# Designing a minibinder for BTB/POZ domain-containing protein 19

The target is BTB/POZ domain-containing protein 19 from Ranoidea.

Target sequence: MAKVPAVPSAPTTLQGKSSSLPSALRGLINNAQYSDVSFVVGTERQVVHAHRCVLACRCPVFQKMFSRQLQSGAQSPQESRVPFILADTTPAVFLAVIEFIYTNSVTLAADIVSTTFSTCRPADYTEHGTTH

Starting binder sequence: MERIEAGELSEEEAARILLAAAILQIMWSIIRYFVERGGDPEDIEELREIFREAFSYLREFMKRLSQ

This is the structural model for those sequences.
């Protein structure tokens, strides 16, 4: 009986090319046509478009951020375009994190190194001693 | 500070530290965004907990590298 199994006796895994999914998702980075959230980043006030489902599934802070917006009751019903203002970071730092979120890979340049360290080590993280 | 003084970091280790620092910077900016807009204090505290856990992970990672 040359039966094609409808229900295999053991699970079978198919693995796609490892680069295929990240390459596809890279095309969505900062793509205004497909975005449902936007950010105004840094003193440059650079606009970055993104996708809530990708950010939320990869990063708990974004998951929490978007659940609060949905609970506000003031949310736009379709493609809310009220941007989130992120003043305490830079477009380079933000886009580097976005690249990692979308593709699980990122290239870090020296200027990102300098900017990241100068903004991430203020006393209010650790040396403020977290009152109470 | 401790991260900087560990000058023998591999490129991958340095990149992981920088990425973690970048994520913390973004989390901080998100927290500030909600604080400035008068967000619910309980929700803001949850965001701060996420930040503190991420910061603690980075500190532990850097501690292991300096040993």
């Amino acid at each position: 009986m040359a039966k094609v199994p409808a229900v295999p006796s053991a699970p079978t895994t198919l693995q796609g090319k490892s680069s295929s999914l990240p390459s596809a998702l890279r095309g969505l980075i900062n793509n205004a046509q497909y975005s449902d959230v936007s950010f105004v980043v840094g003193t440059e006030r650079q606009v970055v478009h993104a996708h809530r489902c990708v950010l939320a599934c990869r990063c708990p802070v974004f998951q929490k951020m978007f659940s609060r917006q949905l609970q506000s009751g003031a949310q736009s019903p379709q493609e809310s375009r009220v941007p989130f203002i992120l003043a305490d970071t830079t477009p380079a730092v933000f886009l580097a994190v976005i690249e990692f979120i979308y593709t699980n890979s990122v290239t870090l340049a020296a200027d990102i190194v300098s900017t990241t360290f100068s903004t991430c080590r203020p006393a209010d993280y650790t040396e403020h001693g977290t009152t109470h | 500070m401790e991260r900087i003084e560990a000058g023998e970091l591999s490129e991958e280790e340095a990149a992981r530290i920088l990425l973690a620092a970048a994520i913390l910077q973004i989390m901080w900016s998100i927290i500030r965004y909600f604080v400035e807009r008068g967000g619910d204090p309980e929700d803001i505290e949850e965001l701060r907990e996420i930040f503190r856990e991420a910061f603690s992970y980075l500190r532990e990672f850097m501690k292991r590298l300096s040993q």

Every structure and outcome here is a computational prediction, with nothing measured in the lab.

## Variant 1

Problem: The starting binder is the first parent sequence. What is the expected affinity change for its p.Ala15Gly + p.Gln25Phe + p.Phe51Trp variant?

Solution: A large predicted decrease, so the parent sequence stays. In binder helix 1, Gly15 grazes target Leu108 as alanine did, while Phe25 trades glutamine's hydrogen bonds to target Thr89 and Thr119 for nonpolar contact. Trp51, in helix 2, still meets target Tyr125. Binder Ser29 also loses its hydrogen bond to the target's Ala87 backbone, suggesting that this polar loop accommodates a ring poorly.

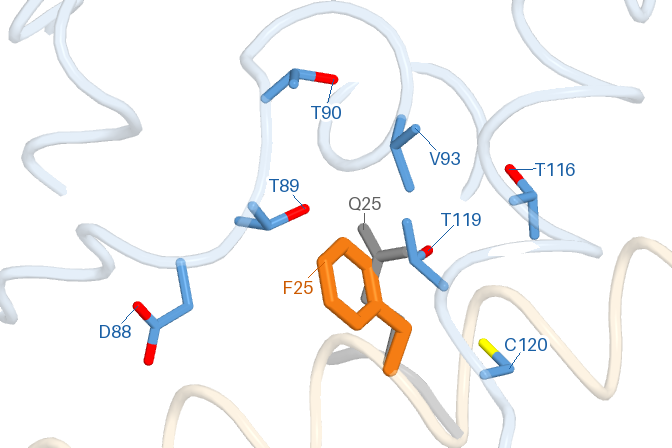
Binder p.Gln25Phe near target Asp88, Thr89 and Thr119, with the old side chain gray, the new one orange and target residues blue. Throughout, dashed lines are the polar contacts of just the one model drawn; the text goes by what most predictions agree on, which may be fewer bonds.

## Variant 2

Problem: Is the p.Ala22Met + p.Gln25Glu variant a stronger or weaker predicted binder than the parent sequence?

Solution: Stronger, by prediction, and it becomes the parent sequence. Both mutations lie in binder helix 1. Alanine at 22 hardly reached the target, whereas methionine settles against target Val93, Ala96 and Leu108, plausibly filling hydrophobic space. Glu25 keeps the hydrogen bond to target Thr89 but drops the one to Thr119. Neither mutation can be credited alone.

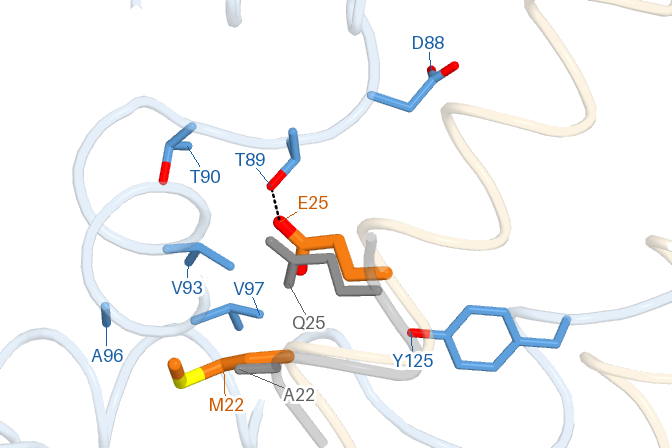
Binder p.Gln25Glu + p.Ala22Met near target Thr89, Val93 and Ala96.

## Variant 3

Problem: Does p.Ala21Met + p.Ile23Gln + p.Asp43Asn hurt predicted binding?

Solution: Yes, it hurts predicted binding badly, and the parent sequence stays. The complex cannot be modelled reliably, leaving only the old contacts as clues. In binder helix 1, Ala21 skims target Thr116, Cys120 and Tyr125, and Ile23 rests on Val97. In helix 2, Asp43 forms a salt bridge with target Lys64. Added bulk, polarity on a hydrophobic surface or lost charge could each be responsible.

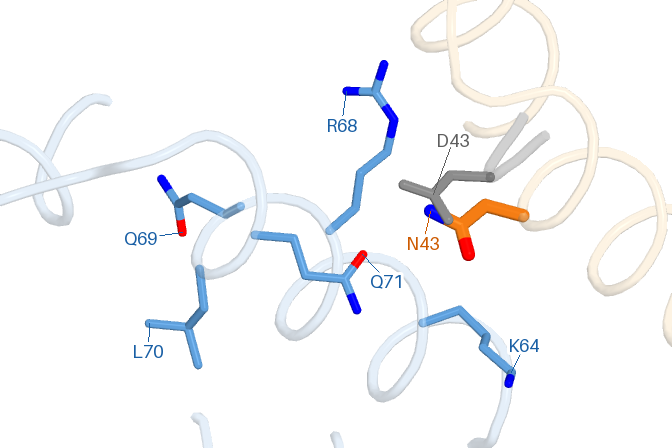
Binder p.Asp43Asn near target Lys64, Gln69 and Leu70.

## Variant 4

Problem: Explain whether the p.Ile26Phe + p.Arg59Gln variant gains or loses predicted affinity compared with the parent sequence.

Solution: It loses much predicted affinity and is dropped. No dependable placement emerges. In the parent sequence, Ile26 of helix 1 nestles among target Val93, Phe94 and Val97, while Arg59 of helix 2 only brushes target Pro122. Crowding by the rigid ring is the likelier, though unproven, cause.

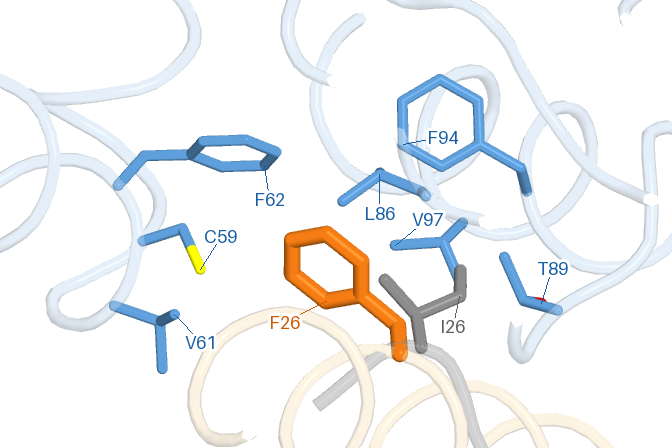
Binder p.Ile26Phe near target Val61, Phe94 and Val97.

## Variant 5

Problem: Determine whether predicted binding rises after p.Glu25Lys + p.Phe55Gln.

Solution: No, predicted binding falls, and the parent sequence stays. Binder Lys25 hydrogen-bonds to target Thr119 instead of Thr89. In helix 2, Phe55 lay against target Pro122 and Tyr125, but glutamine only grazes Pro122. Either the redirected bond or the missing aromatic contact may be costly.

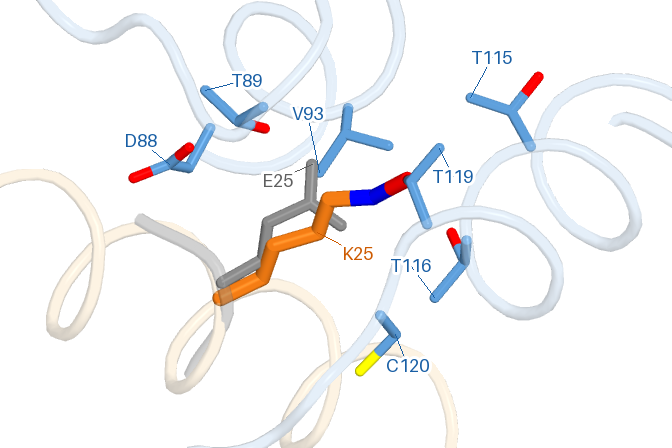
Binder p.Glu25Lys near target Thr89 and Thr119.

## Variant 6

Problem: Is the p.Leu18His + p.Ile26Phe variant expected to bind the target more tightly than the parent sequence?

Solution: No; predicted binding is far weaker, so it is set aside. In binder helix 1, His18 keeps leucine's contacts and adds a hydrogen bond to target Thr116, but sits among hydrophobic Leu108, Ile112 and Val113. Phe26 leaves target Val93 and reaches Val61 and Phe62. The binder shifts, and its Ile23 loses target Val97. With variant 4, this suggests that phenylalanine is too large at 26.

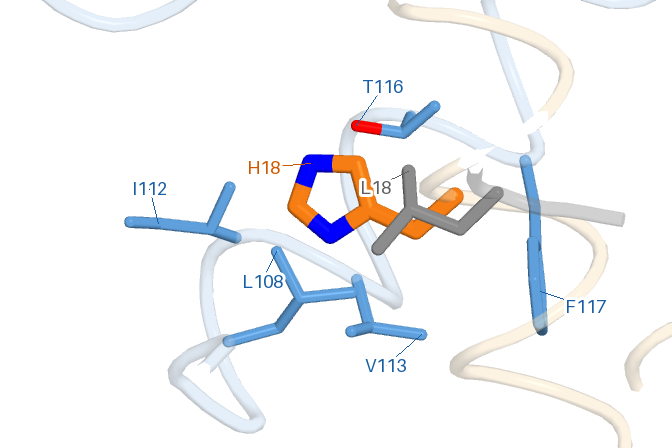
Binder p.Leu18His near target Leu108, Ile112, Val113 and Thr116.

## Variant 7

Problem: What is the expected affinity change for the p.Leu18Ala + p.Ser29Ala variant?

Solution: None to speak of is predicted, and the parent sequence stays. In binder helix 1, Ala18 retains only target Val113. Ala29 still touches target Leu86 and Asp88 but lacks serine's hydrogen bonds to the Ala87 and Asp88 backbone. The lost contacts may matter little, or the two effects may cancel.

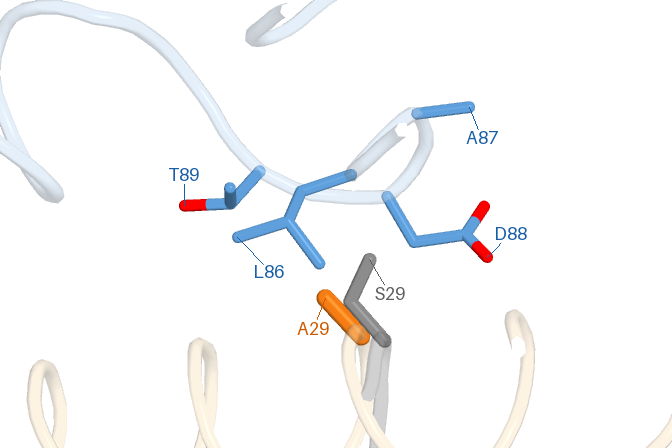
Binder p.Ser29Ala near target Leu86, Ala87 and Asp88.

## Variant 8

Problem: Is the p.Leu18Phe + p.Phe51Ala variant a stronger or weaker predicted binder than the parent sequence?

Solution: Weaker, by prediction, so it is not kept. Binder Phe18 gives up target Leu108, Ile112 and Thr116, holding Val113 and reaching Phe117. Ala51 loses the aromatic contact with target Tyr125, which binder Leu24 now touches. Since alanine at 18 also shed contacts without an evident penalty, awkward bulk there or the missing ring at 51 seems a better explanation.

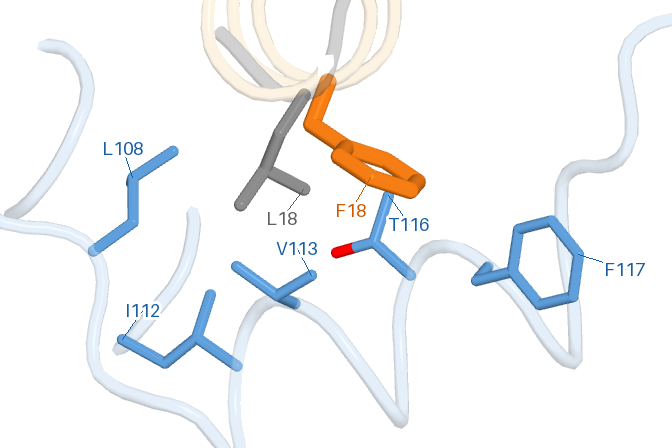
Binder p.Leu18Phe near target Leu108, Val113 and Phe117.

## Variant 9

Problem: Does p.Arg32Tyr + p.Leu47Tyr + p.Phe51Leu hurt predicted binding?

Solution: Yes, predicted binding suffers severely, and the parent sequence stays. The binder's placement becomes uncertain. Tyrosine cannot reproduce the salt bridge from Arg32, in helix 1, to target Asp88. In helix 2, tyrosine may crowd the spot Leu47 held against target Lys64 and Leu70, and Leu51 offers target Tyr125 no ring.

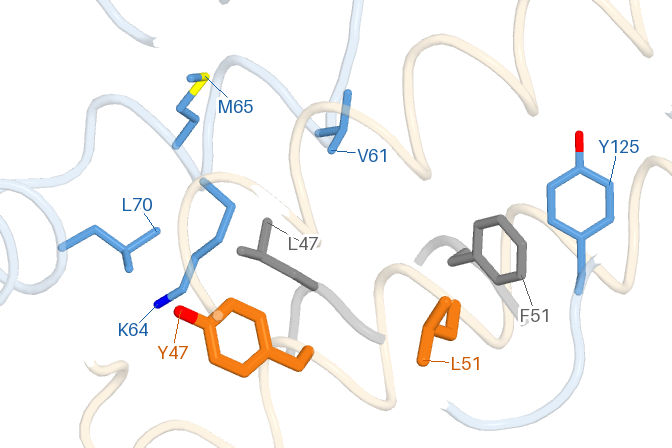
Binder p.Leu47Tyr + p.Phe51Leu, overlaid on the parent sequence's pose, near target Lys64, Leu70 and Tyr125.

## Variant 10

Problem: Explain whether the p.Leu24Ile + p.Glu46His + p.Arg59Lys variant gains or loses predicted affinity compared with the parent sequence.

Solution: It loses predicted affinity heavily and is dropped. In binder helix 1, Ile24 loses leucine's faint contact with target Tyr125. In helix 2, mostly neutral His46 replaces a salt bridge to target Lys64 with a hydrogen bond. Lys59 trades a light touch on target Pro122 for a salt bridge with Glu127, which apparently cannot compensate.

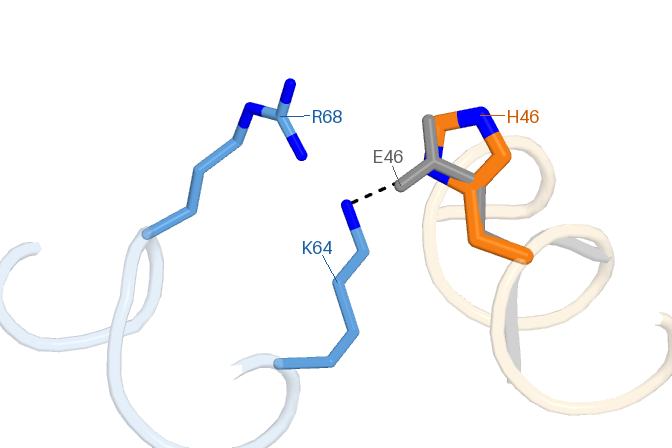
Binder p.Glu46His near target Lys64 and Arg68.

## Variant 11

Problem: Determine whether predicted binding rises after p.Arg32Tyr + p.Glu46Asp.

Solution: No, predicted binding falls steeply, and the parent sequence stays. No trustworthy complex emerges. Binder Asp46 keeps glutamate's charge but may be too short to reach target Lys64. Tyr32 again removes the charge facing target Asp88, and its recurrence from variant 9 makes it a suspect.

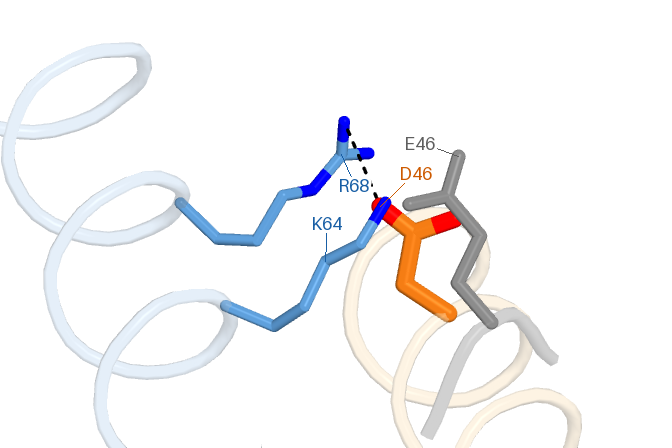
Binder p.Glu46Asp near target Lys64 and Arg68.

## Variant 12

Problem: Is the p.Ala14Leu + p.Asp43Gln + p.Phe51Asp variant expected to bind the target more tightly than the parent sequence?

Solution: No; predicted binding is much weaker, so it is set aside. Binder position 14, in helix 1, has no lasting target contact before or after. Gln43 reduces the salt bridge with target Lys64 to a hydrogen bond, and Asp51 abandons target Tyr125. Binder Trp28 also leaves Tyr125, while Ile30 and Ile50 lose target Val61, suggesting wider loosening.

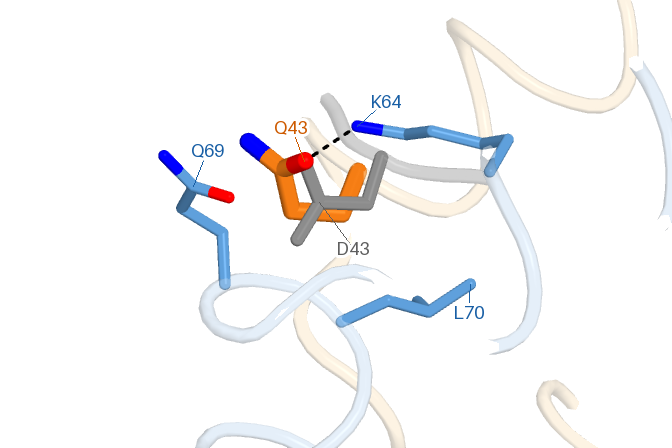
Binder p.Asp43Gln near target Lys64, Gln69 and Leu70.

## Variant 13

Problem: What is the expected affinity change for the p.Leu19Ile + p.Glu25His + p.Phe34Val variant?

Solution: A predicted decrease, so the parent sequence stays. In binder helix 1, Ile19 adds target Val97 and Val106 to its Phe100 contact. His25 exchanges the hydrogen bond to target Thr89 for bonds to Tyr125 and the Asp88 backbone. Val34 only skims target Leu70, where phenylalanine covered Met65, Leu70 and Phe84. Exposing that hydrophobic patch, and losing binder Ser29's bond to target Ala87, may outweigh the gains.

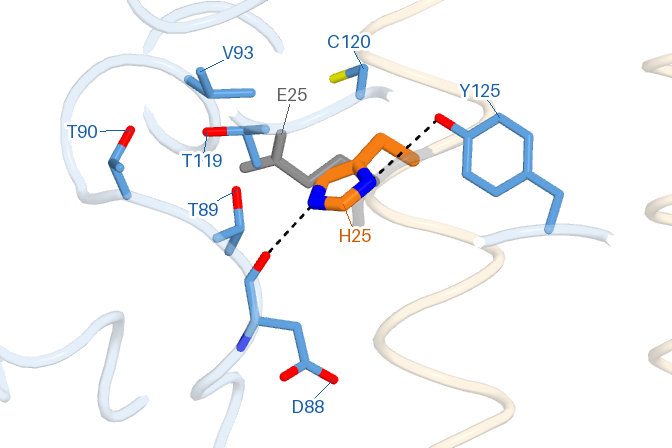
Binder p.Glu25His near target Asp88, Thr89 and Tyr125.

## Variant 14

Problem: Is the p.Leu18Ala + p.Gly39Ala + p.Arg48Lys variant a stronger or weaker predicted binder than the parent sequence?

Solution: Stronger, by prediction, and it becomes the parent sequence. Binder Ala18 keeps target Val113 and Thr116 while releasing Leu108 and Ile112, and binder Ala14 now meets target Phe117. Ala39, in a loop, and Lys48, in helix 2, make faint new contacts with target Leu70 and Thr130, respectively. A smaller residue at 18 may let the helix settle, but variant 7 showed no gain, so the cause remains open.

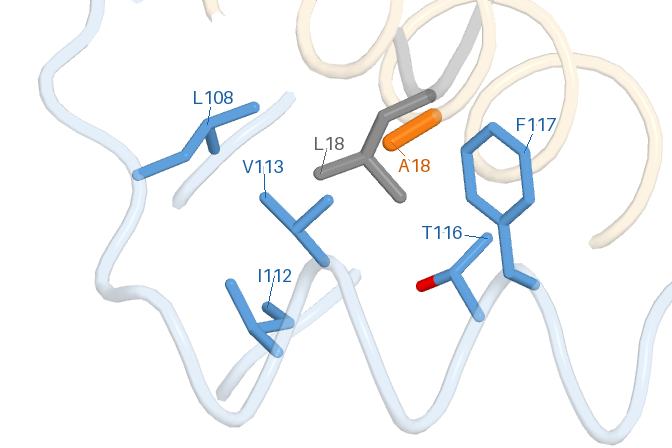
Binder p.Leu18Ala near target Val113, Thr116 and Phe117.

## Variant 15

Problem: Does p.Ala6Pro + p.Ile31Val hurt predicted binding?

Solution: No, predicted binding is essentially unchanged, and the parent sequence stays. Pro6, in a binder loop, loses alanine's contact with target Phe117, which therefore seems dispensable. Position 31, in helix 1, makes no persistent target contact with either side chain.

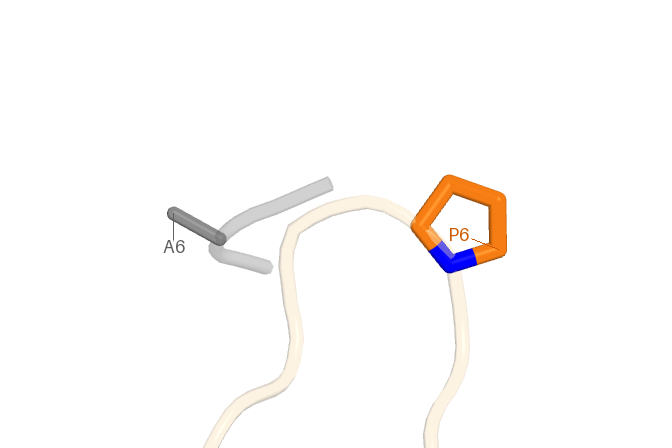
Binder p.Ala6Pro, with the old binder overlaid on the new pose and no target residue near enough to draw.

## Variant 16

Problem: Explain whether the p.Trp28Asp + p.Ile50Phe variant gains or loses predicted affinity compared with the parent sequence.

Solution: It loses a great deal of predicted affinity and is dropped. In binder helix 1, Trp28 spanned target Tyr125, His128 and Gly129. Aspartate hydrogen-bonds to Tyr125 but lies near target Asp124, probably causing repulsion. In helix 2, Phe50 keeps target Pro60 and Lys64 but loses Val61, as does binder Ile30. The ring may be prying this hydrophobic contact apart.

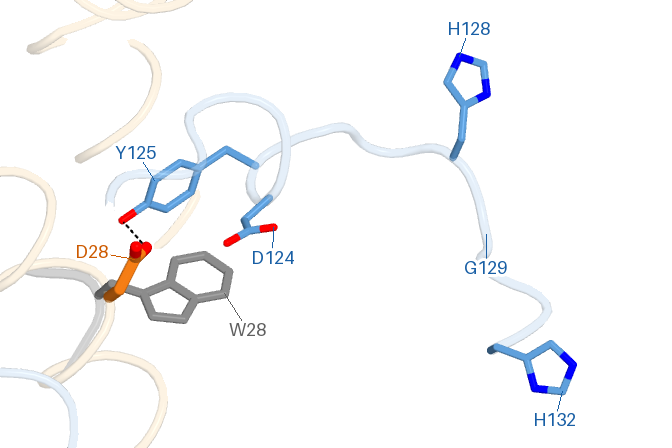
Binder p.Trp28Asp near target Asp124, Tyr125 and His128.

## Variant 17

Problem: Determine whether predicted binding rises after p.Ala14Arg + p.Leu47Phe.

Solution: No, predicted binding falls, and the parent sequence stays. Binder Arg14 loses alanine's contact with target Phe117 and only grazes Val113, a hydrophobic setting probably unsuited to charge. Phe47 adds target Val61 and Met65 to Lys64 and Leu70, while binder Trp28 loses target His128. Crowding at 47 would fit variant 9, though the contacts do not establish it.

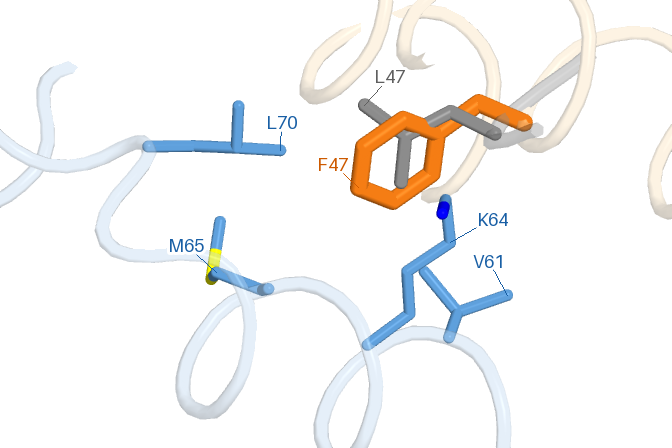
Binder p.Leu47Phe near target Val61, Lys64, Met65 and Leu70.

## The final design and what the target wants

The best design is variant 14, which carries p.Leu18Ala + p.Ala22Met + p.Gln25Glu + p.Gly39Ala + p.Arg48Lys. It has a confidently modelled interface and is predicted to bind better than the starting design.

Final binder sequence: MERIEAGELSEEEAARIALAAMILEIMWSIIRYFVERGADPEDIEELKEIFREAFSYLREFMKRLSQ

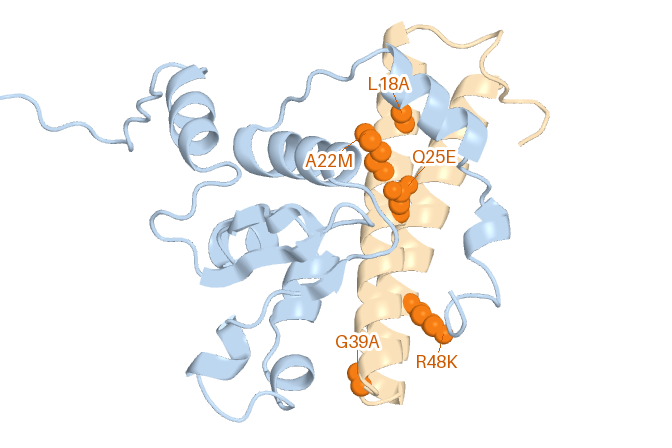
The final complex, with the target pale blue, the binder pale orange and side chains that differ from the start as orange spheres.

Because mutations always came in groups, each preference is an inference. The predictions favor a nonpolar, aliphatic core on the binder: Met22, Ile23 and Ile26 against the target helix bearing Val93 and Val97, Ile30 and Ile50 against target Val61, and Leu47 against target Leu70. Alanine suffices at binder position 18. Aromatic residues suit the flanks, with binder Phe34 over target Met65 and Phe84, Trp28 and Phe51 at target Tyr125, and Phe55 at target Pro122.

The favored polar pairings are binder Glu25 with target Thr89, binder Arg32 with target Asp88, and binder Asp43 and Glu46 with target Lys64. The predictions argue against rings at binder positions 18, 25, 26, 47 and 50, an acid at 28, shrinking the aromatic flanks, and disturbing those salt bridges.